# Refining a minibinder against an Imm33-like protein

The target is an Imm33-like domain-containing protein from Pseudomonadota. Its binding site combines a largely hydrophobic patch of strands with the loops around it.

Target sequence: MNISSIETGAGLTLKTEGLAERFDYEISIVVDDPGLKEGAIDFIDLVVRYVEAGYRVAPDETLGYGCWVTKMHLNDKRELLFFEQSPVTGVYVPGISTTLRLWAEQHAVCERAGADYAAPTFDQMIVISDGILEGDPADGVRYPSPEHMSGWWLTTDRFDGDVKNLKTVHTQHVSVSRPDLVRFLALPFGYRFHGPTNDVWLDEKINN

Starting binder, 78 residues: MKEKIDEIVEVYKEWKRTRDKEVFEKFLKMLGELSKEYPENDLLNILHGFAYGIQSPMPNNEEALEFLDKLIEYLEEL

Modelled complex:
Amino acid sequence: MNISSIETGAGLTLKTEGLAERFDYEISIVVDDPGLKEGAIDFIDLVVRYVEAGYRVAPDETLGYGCWVTKMHLNDKRELLFFEQSPVTGVYVPGISTTLRLWAEQHAVCERAGADYAAPTFDQMIVISDGILEGDPADGVRYPSPEHMSGWWLTTDRFDGDVKNLKTVHTQHVSVSRPDLVRFLALPFGYRFHGPTNDVWLDEKINN
Amino acid sequence: MKEKIDEIVEVYKEWKRTRDKEVFEKFLKMLGELSKEYPENDLLNILHGFAYGIQSPMPNNEEALEFLDKLIEYLEEL
């Protein structure tokens, strides 16, 4: 299986060659920046490994990718295409460029911290205070948690300790509405961050 | 839901008196079961997640215990 790339305007289109002989489709990925080529190849490799392991990728269904949900579409030419939610409109748009940029930022943060990559899934819940969805500067802490919770608590200066201003949202909601915070979310249990200074640290008082 | 909340609060109060690890585990189990029954209840999710996060070792952190007390107080107001 080979991957070819073709310049398409300011970006690239990457396509698999030889996948259709085994799985009845080729994967086609559009990115808006040639600098995302390596990330797109990694995404393709992940999808290929997923299908080679015997998992079926059904056309027109969603595929969870860490903190994100991508939408798949199988076109008339038997090309499997991928769509992501726009952080501006919330609508699914062609390509995965925003997802790949944020994924790379998550890995950079984990590498700088000397931490393993431990992204929550799109459907795990995050605890947020007032101000998070409004775009306020944020602090975060990740506690060990039950399976349906990411462990993340995200707070702003609007949080005064009153539990009445806390709620839970799915990780995907934060990934779409607060892309500036997503880089921190792959840090493992016990980590804290301060968004304004881009500081991250392990709080050893938190039990893993 | 109110009867189960009252039961959970009573187990929490027993734990505060005894600090018995098995009582805290019972408290967590009851919280988890109630949270699964009402998965869209933010308070139950928050309380279960917080109590789960501080369970081991049983911390003698006053700030965490005060916050847990506040969550229980809010639960009682439902």
């Amino acid at each position: 299986m080979n991957i070819s790339s073709i310049e398409t305007g300011a970006g690239l289109t990457l396509k698999t060659e030889g996948l259709a002989e085994r799985f009845d489709y080729e994967i086609s990925i559009v990115v808006d920046d040639p600098g995302l080529k390596e990330g797109a190849i990694d995404f393709i490799d992940l999808v290929v490994r997923y299908v080679e392991a015997g998992y079926r990728v059904a056309p027109d269904e969603t595929l969870g990718y860490g903190c994100w949900v991508t939408k798949m579409h199988l076109n008339d030419k038997r090309e499997l295409l991928f769509f992501e939610q726009s952080p501006v409109t919330g609508v699914y748009v062609p390509g995965i460029s925003t997802t790949l940029r944020l994924w790379a930022e998550q890995h950079a943060v984990c590498e700088r911290a000397g931490a393993d990559y431990a992204a929550p899934t799109f459907d795990q819940m995050i605890v947020i205070s007032d101000g998070i969805l409004e775009g306020d500067p944020a602090d975060g802490v990740r506690y060990p948690s039950p399976e349906h919770m990411s462990g993340w608590w995200l707070t702003t200066d609007r949080f005064d300790g009153d539990v009445k201003n806390l709620k839970t949202v799915h990780t995907q909601h934060v990934s779409v509405s607060r892309p500036d915070l997503v880089r921190f979310l792959a840090l493992p249990f016990g980590y804290r961050f301060h968004g304004p200074t881009n500081d991250v640290w392990l709080d050893e008082k938190i039990n893993n | 839901m109110k009867e189960k909340i009252d039961e959970i609060v009573e187990v929490y109060k027993e734990w505060k008196r005894t600090r018995d690890k098995e009582v805290f585990e019972k408290f967590l189990k009851m919280l988890g079961e109630l949270s699964k029954e009402y998965p869209e209840n933010d308070l139950l999710n928050i309380l279960h997640g917080f109590a789960y996060g501080i369970q081991s070792p049983m911390p003698n952190n006053e700030e965490a215990l005060e916050f847990l007390d506040k969550l229980i107080e809010y639960l009682e107001e439902l």

The target's strands present V127, W153, L166, K167 and T168. Nearby loops supply P144, S145, P146, H148, V163 and K164. The binder meets this surface mainly through helices 3 and 4. Below, residues numbered above 100 belong to the target, and all others to the binder.

Every structure here is predicted, and every effect on binding is computed from those models rather than measured. Each round modifies the incumbent, the best design so far, and is compared with it.

## Round 1: Y52Q/G53L

On helix 3, Y52 lies against the target's P144, S145 and P146, while G53 grazes P144. The predicted verdict on Y52Q/G53L is a large loss.

The variant yields no reliable model of the complex. Removing the aromatic ring or crowding the loop with leucine could each be responsible.

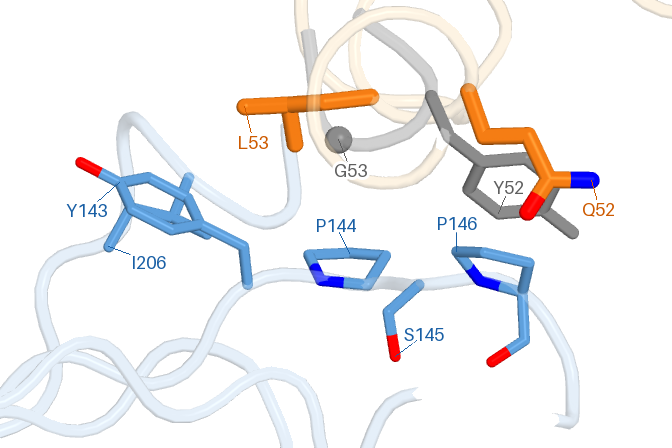
Y52Q/G53L near target Y143, P144, S145, P146 and I206, with old side chains in gray, new ones in orange and target residues in blue. In every panel, a dashed line is a polar contact in that particular model; the description keeps to bonds found in a majority of the models.

## Round 2: Y52H

Y52H puts a smaller ring in place of the tyrosine spanning target P144 to P146. Taken alone, this variant may well bind less tightly than the incumbent, according to the prediction.

Histidine keeps S145 and P146 but loses P144, while binder P59 picks up target K205. Tyrosine's broader face probably covers this proline-rich loop better.

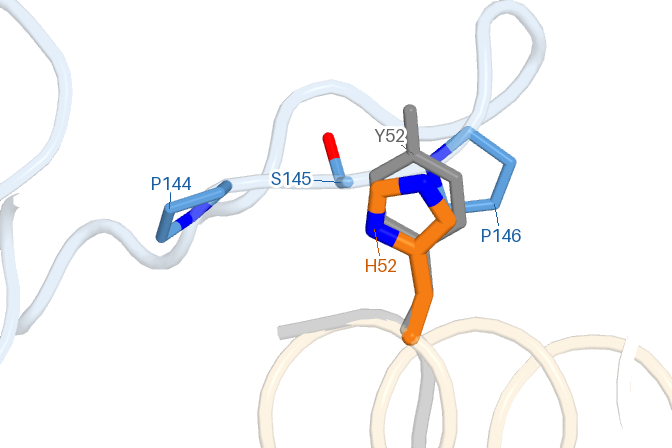
Y52H beside target P144, S145 and P146.

## Round 3: Y52P

Y52P replaces the same loop-covering tyrosine with proline. In this variant, the modelled interaction with the target is greatly weakened.

P52 reaches only P146. Proline also lacks the backbone NH used in helical hydrogen bonds, so it may strain helix 3 as well as offering less surface.

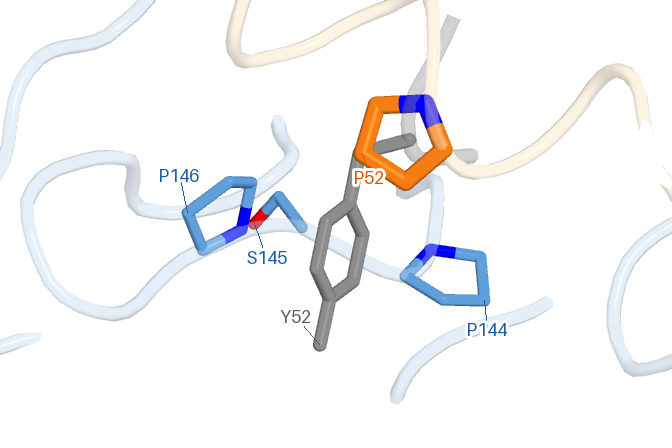
Y52P beside target P144, S145 and P146.

## Round 4: L65V

L65V shortens a helix 4 residue that has no consistent contact with the target. The computed verdict is a gain, and L65V is carried forward.

V65 makes no lasting contact either, so the contacts do not explain the result. An effect on how the binder's helices fit together is one possibility.

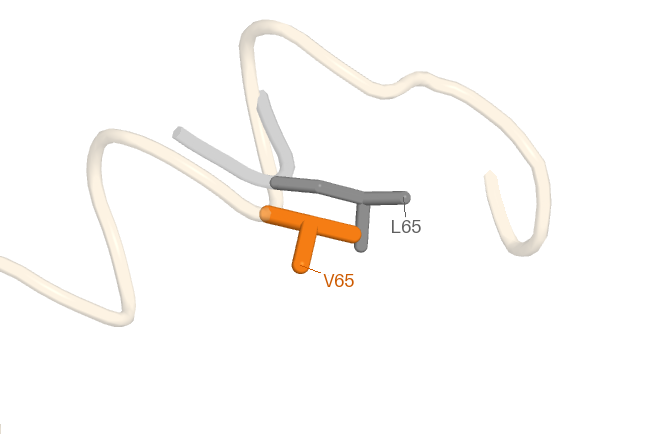
L65V, with no target residue near enough to be drawn.

## Round 5: I46L/E77Y

I46, on helix 3, nestles among target V127, W153, L166, K167 and T168. On helix 4, E77 forms a salt bridge with K164. The I46L/E77Y variant is expected to bind far less tightly than the incumbent.

L46 loses K167, and Y77 finds no stable partner. New hydrogen bonds from binder N45 to T168 and from Y74 to D162 do not compensate. Altered packing, the missing charge pair or both may be at fault.

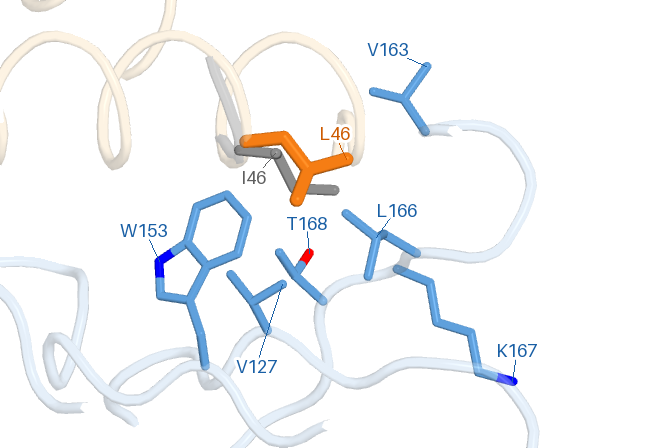
I46L among target V127, W153, V163, L166, K167 and T168.

## Round 6: F50V/F67A

F50 on helix 3 and F67 on helix 4 both rest on target W153, and F67 also meets V163. With F50V/F67A, the predicted interaction is much weaker.

V50 still reaches W153, but A67 only brushes V163. Farther along helix 4, Y74 loses V163 and E77 loses its salt bridge. The two rings likely supply hydrophobic bulk that seats the helices, though their separate shares are unknown.

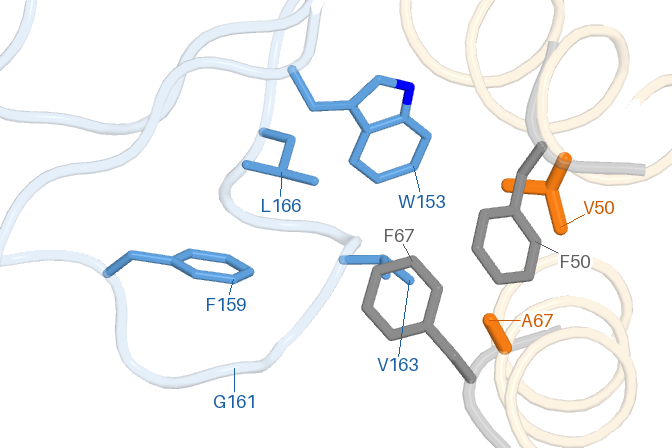
F50V/F67A near target W153, F159, V163 and L166.

## Round 7: D42S/G49I

On helix 3, D42 lies against target K167 and hydrogen-bonds to T168, including its backbone. G49 lightly touches P144 and P146. For D42S/G49I, the predicted verdict is a large loss.

S42 keeps the aspartate's contacts, and I49 meets S145, P146, M149 and W153. However, binder I46 and F67 both lose W153, and the E77 salt bridge disappears. Isoleucine may act as a wedge, gaining contacts at its neighbours' expense, although D42S cannot be cleared.

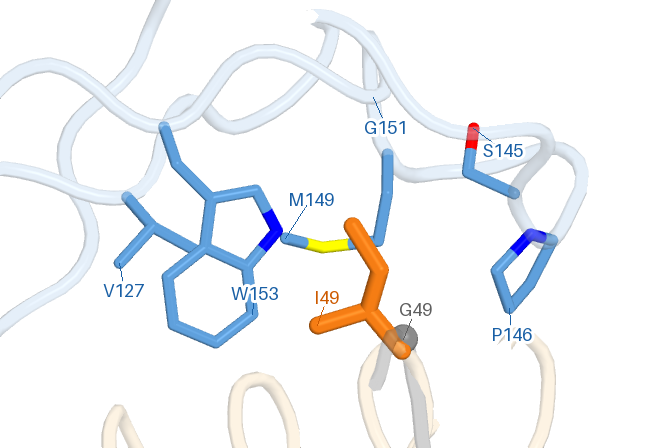
G49I near target V127, S145, P146, M149 and W153.

## Round 8: F50R/Y52K

F50R/Y52K puts positive charges in place of the rings that contact target W153 and the P144 to P146 loop. This variant is predicted to bind far less tightly than the incumbent.

No dependable binding arrangement emerges. Plausibly, flexible charged side chains pay too much to shed water against these mostly nonpolar surfaces.

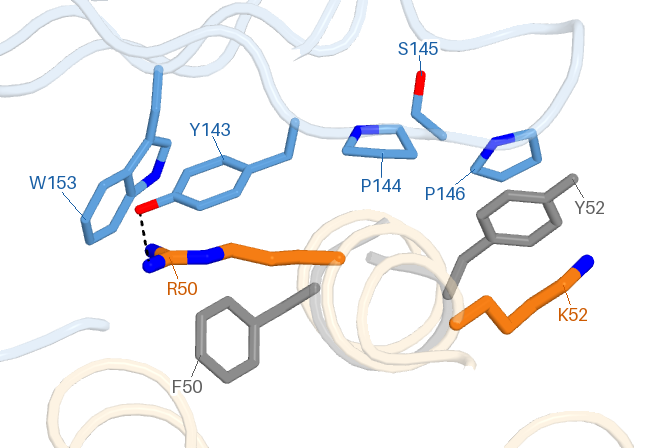
F50R/Y52K near target Y143, P144, S145, P146 and W153.

## Round 9: I46L

I46L now comes by itself, at the position touching target V127, W153, L166, K167 and T168. The modelled interaction is greatly weakened.

Leucine again keeps every partner except K167. This change is thus enough for a loss like that of round 5, leaving the effect of E77Y unresolved. Since leucine and isoleucine are isomers, the patch appears to select for shape, favoring a branch close to the backbone.

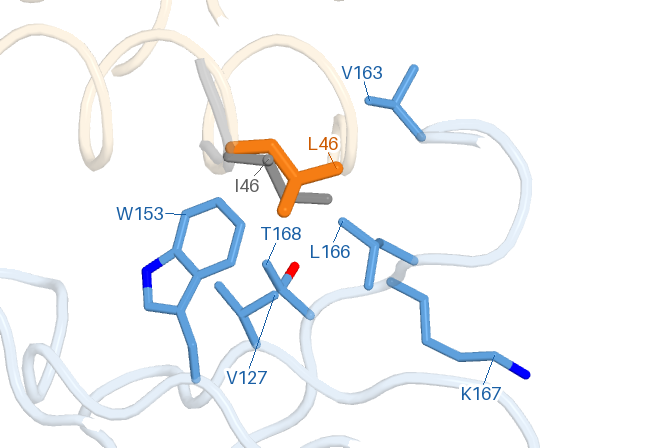
I46L among target V127, W153, V163, L166, K167 and T168.

## Round 10: G49V/Y52T

G49 skims target P144 and P146, and Y52 covers that loop one helical turn later. The computed verdict on G49V/Y52T is a large loss.

V49 contacts P146, M149 and W153, while T52 retains only S145. Losing the tyrosine is a likely cause, given rounds 2 and 3, but this pair does not isolate it.

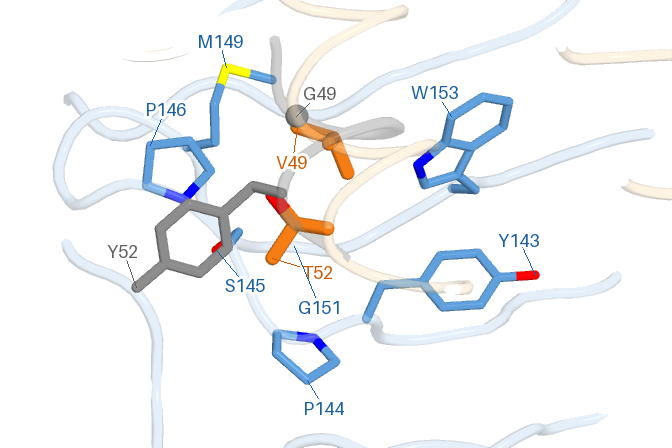
G49V/Y52T near target P144, S145, P146, M149 and W153.

## Round 11: S35R/S56K

S35, on helix 2, just reaches target H148, and S56, on helix 3, has no persistent partner in the incumbent. By prediction, S35R/S56K may well bind more tightly, and both changes are carried forward.

R35 lies against H148 and hydrogen-bonds to it, whereas K56 only grazes N208. Binder N45 trades its hydrogen bond to H148 for contact with M125. Arginine's reach is an appealing explanation, though the credit belongs to the pair.

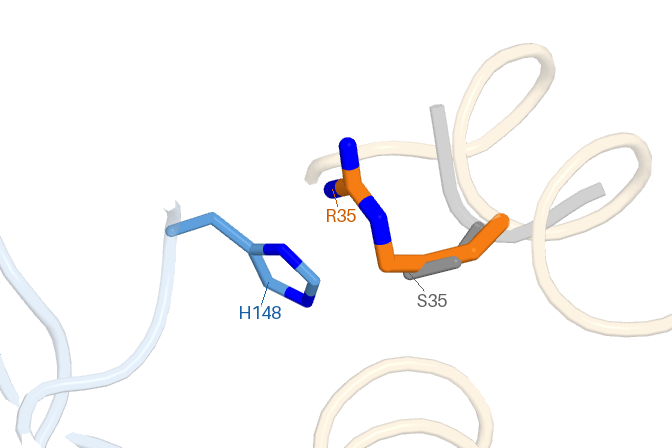
S35R beside target H148.

## Round 12: R35H/F50N

R35H/F50N alters both the arginine bonded to target H148 and a phenylalanine resting on W153. In this variant, the predicted interaction is weakened.

H35 touches H148 without the hydrogen bond, while binder H48 gains one to that residue. N50 still meets W153, but a small polar amide probably suits tryptophan less well than a phenyl ring does. Either change could contribute.

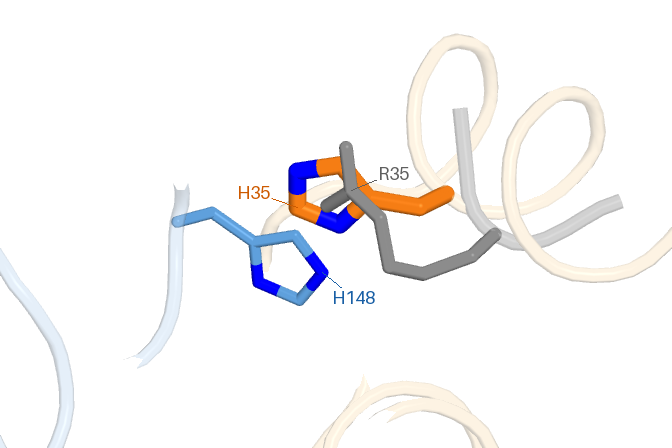
R35H beside target H148.

## Round 13: G49V/E73D

G49 sits at the fringe of target P144, P146 and M149, while E73 on helix 4 has no regular contact. The predicted verdict on G49V/E73D is neutral, so the incumbent stays.

V49 fits against S145, M149 and W153, and D73 remains unengaged. Valine seems tolerable here, which points further toward Y52T as the trouble in round 10. Extra contacts need not bring a benefit.

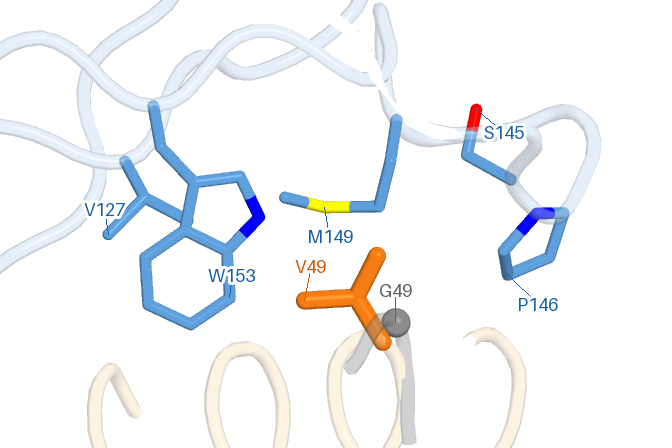
G49V near target V127, S145, P146, M149 and W153.

## Round 14: Q55A/P57I

At the end of helix 3, Q55 has no sustained contact, and P57 leans on target I206, N207 and N208. Q55A/P57I is expected to bind about as tightly as the incumbent and is not adopted.

A55 likewise finds no partner. I57 keeps I206 and exchanges the asparagines for P144, apparently an even trade.

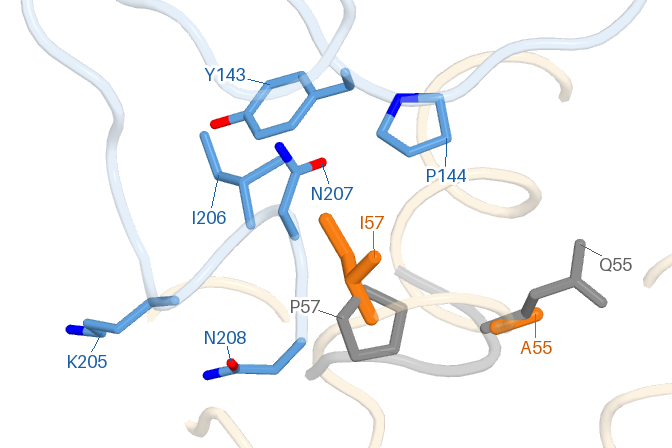
Q55A/P57I near target Y143, P144 and K205 to N208.

## Round 15: R35W

R35W puts a bulky ring where arginine touches and hydrogen-bonds to target H148. The computed interaction is weakened.

W35 contacts H148 with no hydrogen bond, and binder N45 loses M125. The rigid indole may fit this polar edge less well than a flexible side chain does.

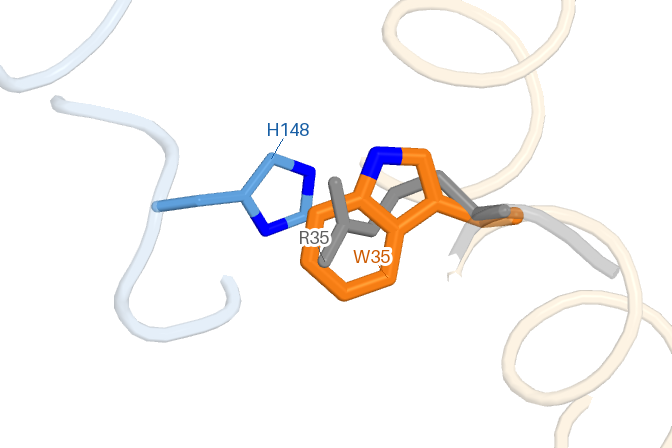
R35W beside target H148.

## Round 16: G53A/P57T

G53 makes only glancing contact with target P144, while P57 rests on I206 to N208. The predicted verdict on G53A/P57T is a gain, and both changes enter the incumbent.

A53 meets target Y143, as binder F50 and M58 now also do, and T57 contacts P144 and I206. Alanine favors helices more than glycine does, and replacing proline may let the helix end adjust. Together, the changes seem to gather a nonpolar cluster around Y143.

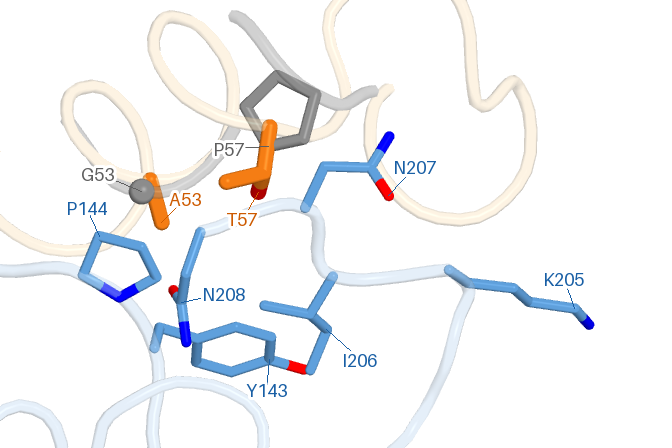
G53A/P57T near target Y143, P144 and K205 to N208.

## Round 17: R35A/N45F

R35 engages target H148, and N45 on helix 3 touches M125. The R35A/N45F variant is predicted to bind far less tightly than the incumbent.

A35 loses contact, and F45 lies against H148 and M149. Binder H48 no longer rests on H148, and D42 loses its hydrogen bond to the T168 backbone. The new ring may disturb its neighbours, but that cannot be separated from the removal of arginine.

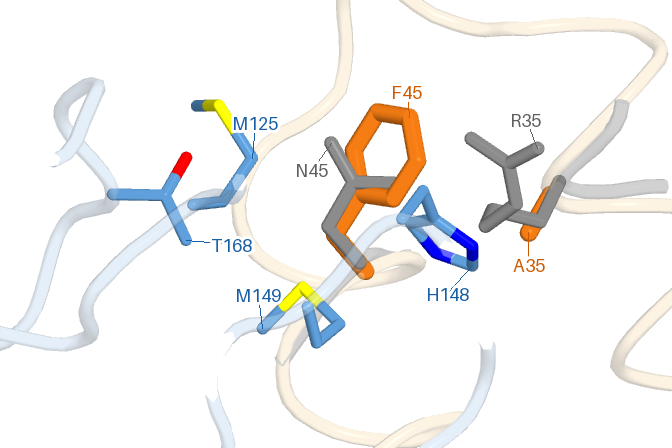
R35A/N45F near target M125, H148, M149 and T168.

## Round 18: R35Q/L71E

R35Q/L71E replaces the arginine at target H148 and a helix 4 leucine touching V163. The modelled interaction is roughly preserved, and the incumbent stays.

Q35 still contacts H148, and E71 still contacts V163. Binder H48 now hydrogen-bonds to H148 instead of resting on it, and N45 also touches H148, perhaps making up for arginine's lost bond. Glutamate's methylene groups may stand in for part of leucine.

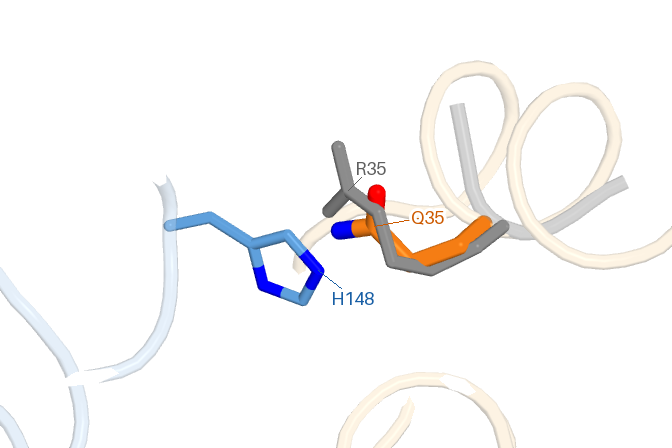
R35Q beside target H148.

## What this target wants from a binder

The best design comes from round 16 and carries S35R/G53A/S56K/P57T/L65V. It is predicted to bind far better than the starting design, with a confidently modelled interface.

Final sequence: MKEKIDEIVEVYKEWKRTRDKEVFEKFLKMLGELRKEYPENDLLNILHGFAYAIQKTMPNNEEAVEFLDKLIEYLEEL

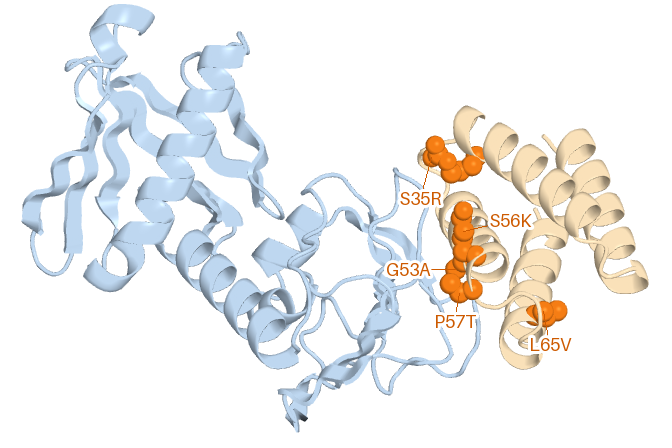
The final complex, with the target in pale blue, the binder in pale orange and side chains that differ from the start as orange spheres.

The predictions favor a closely fitted hydrophobic centre: isoleucine at binder position 46 on the target's strands, phenylalanines at 50 and 67 against W153, and tyrosine at 52 across P144 to P146. Single changes support I46 and Y52 directly, while the case for the phenylalanines rests on pairs.

Around that centre, they favor A53 together with T57, near target Y143, P144 and I206. Position 35 seems to suit a long, flexible polar side chain facing H148, with arginine arriving alongside K56. The best model also keeps D42 hydrogen-bonded to T168, Y74 against V163 and K164, and E77 paired with K164. Valine is preferred to leucine at 65, for reasons the contacts do not reveal.

The predictions argue against leucine at 46, histidine or proline at 52, and tryptophan at 35. Paired changes also suggest avoiding small or charged replacements for the central aromatics, and bulky additions such as F45, I49 or L53. They favor added contact that leaves the packing on target W153 and the proline-rich loop intact.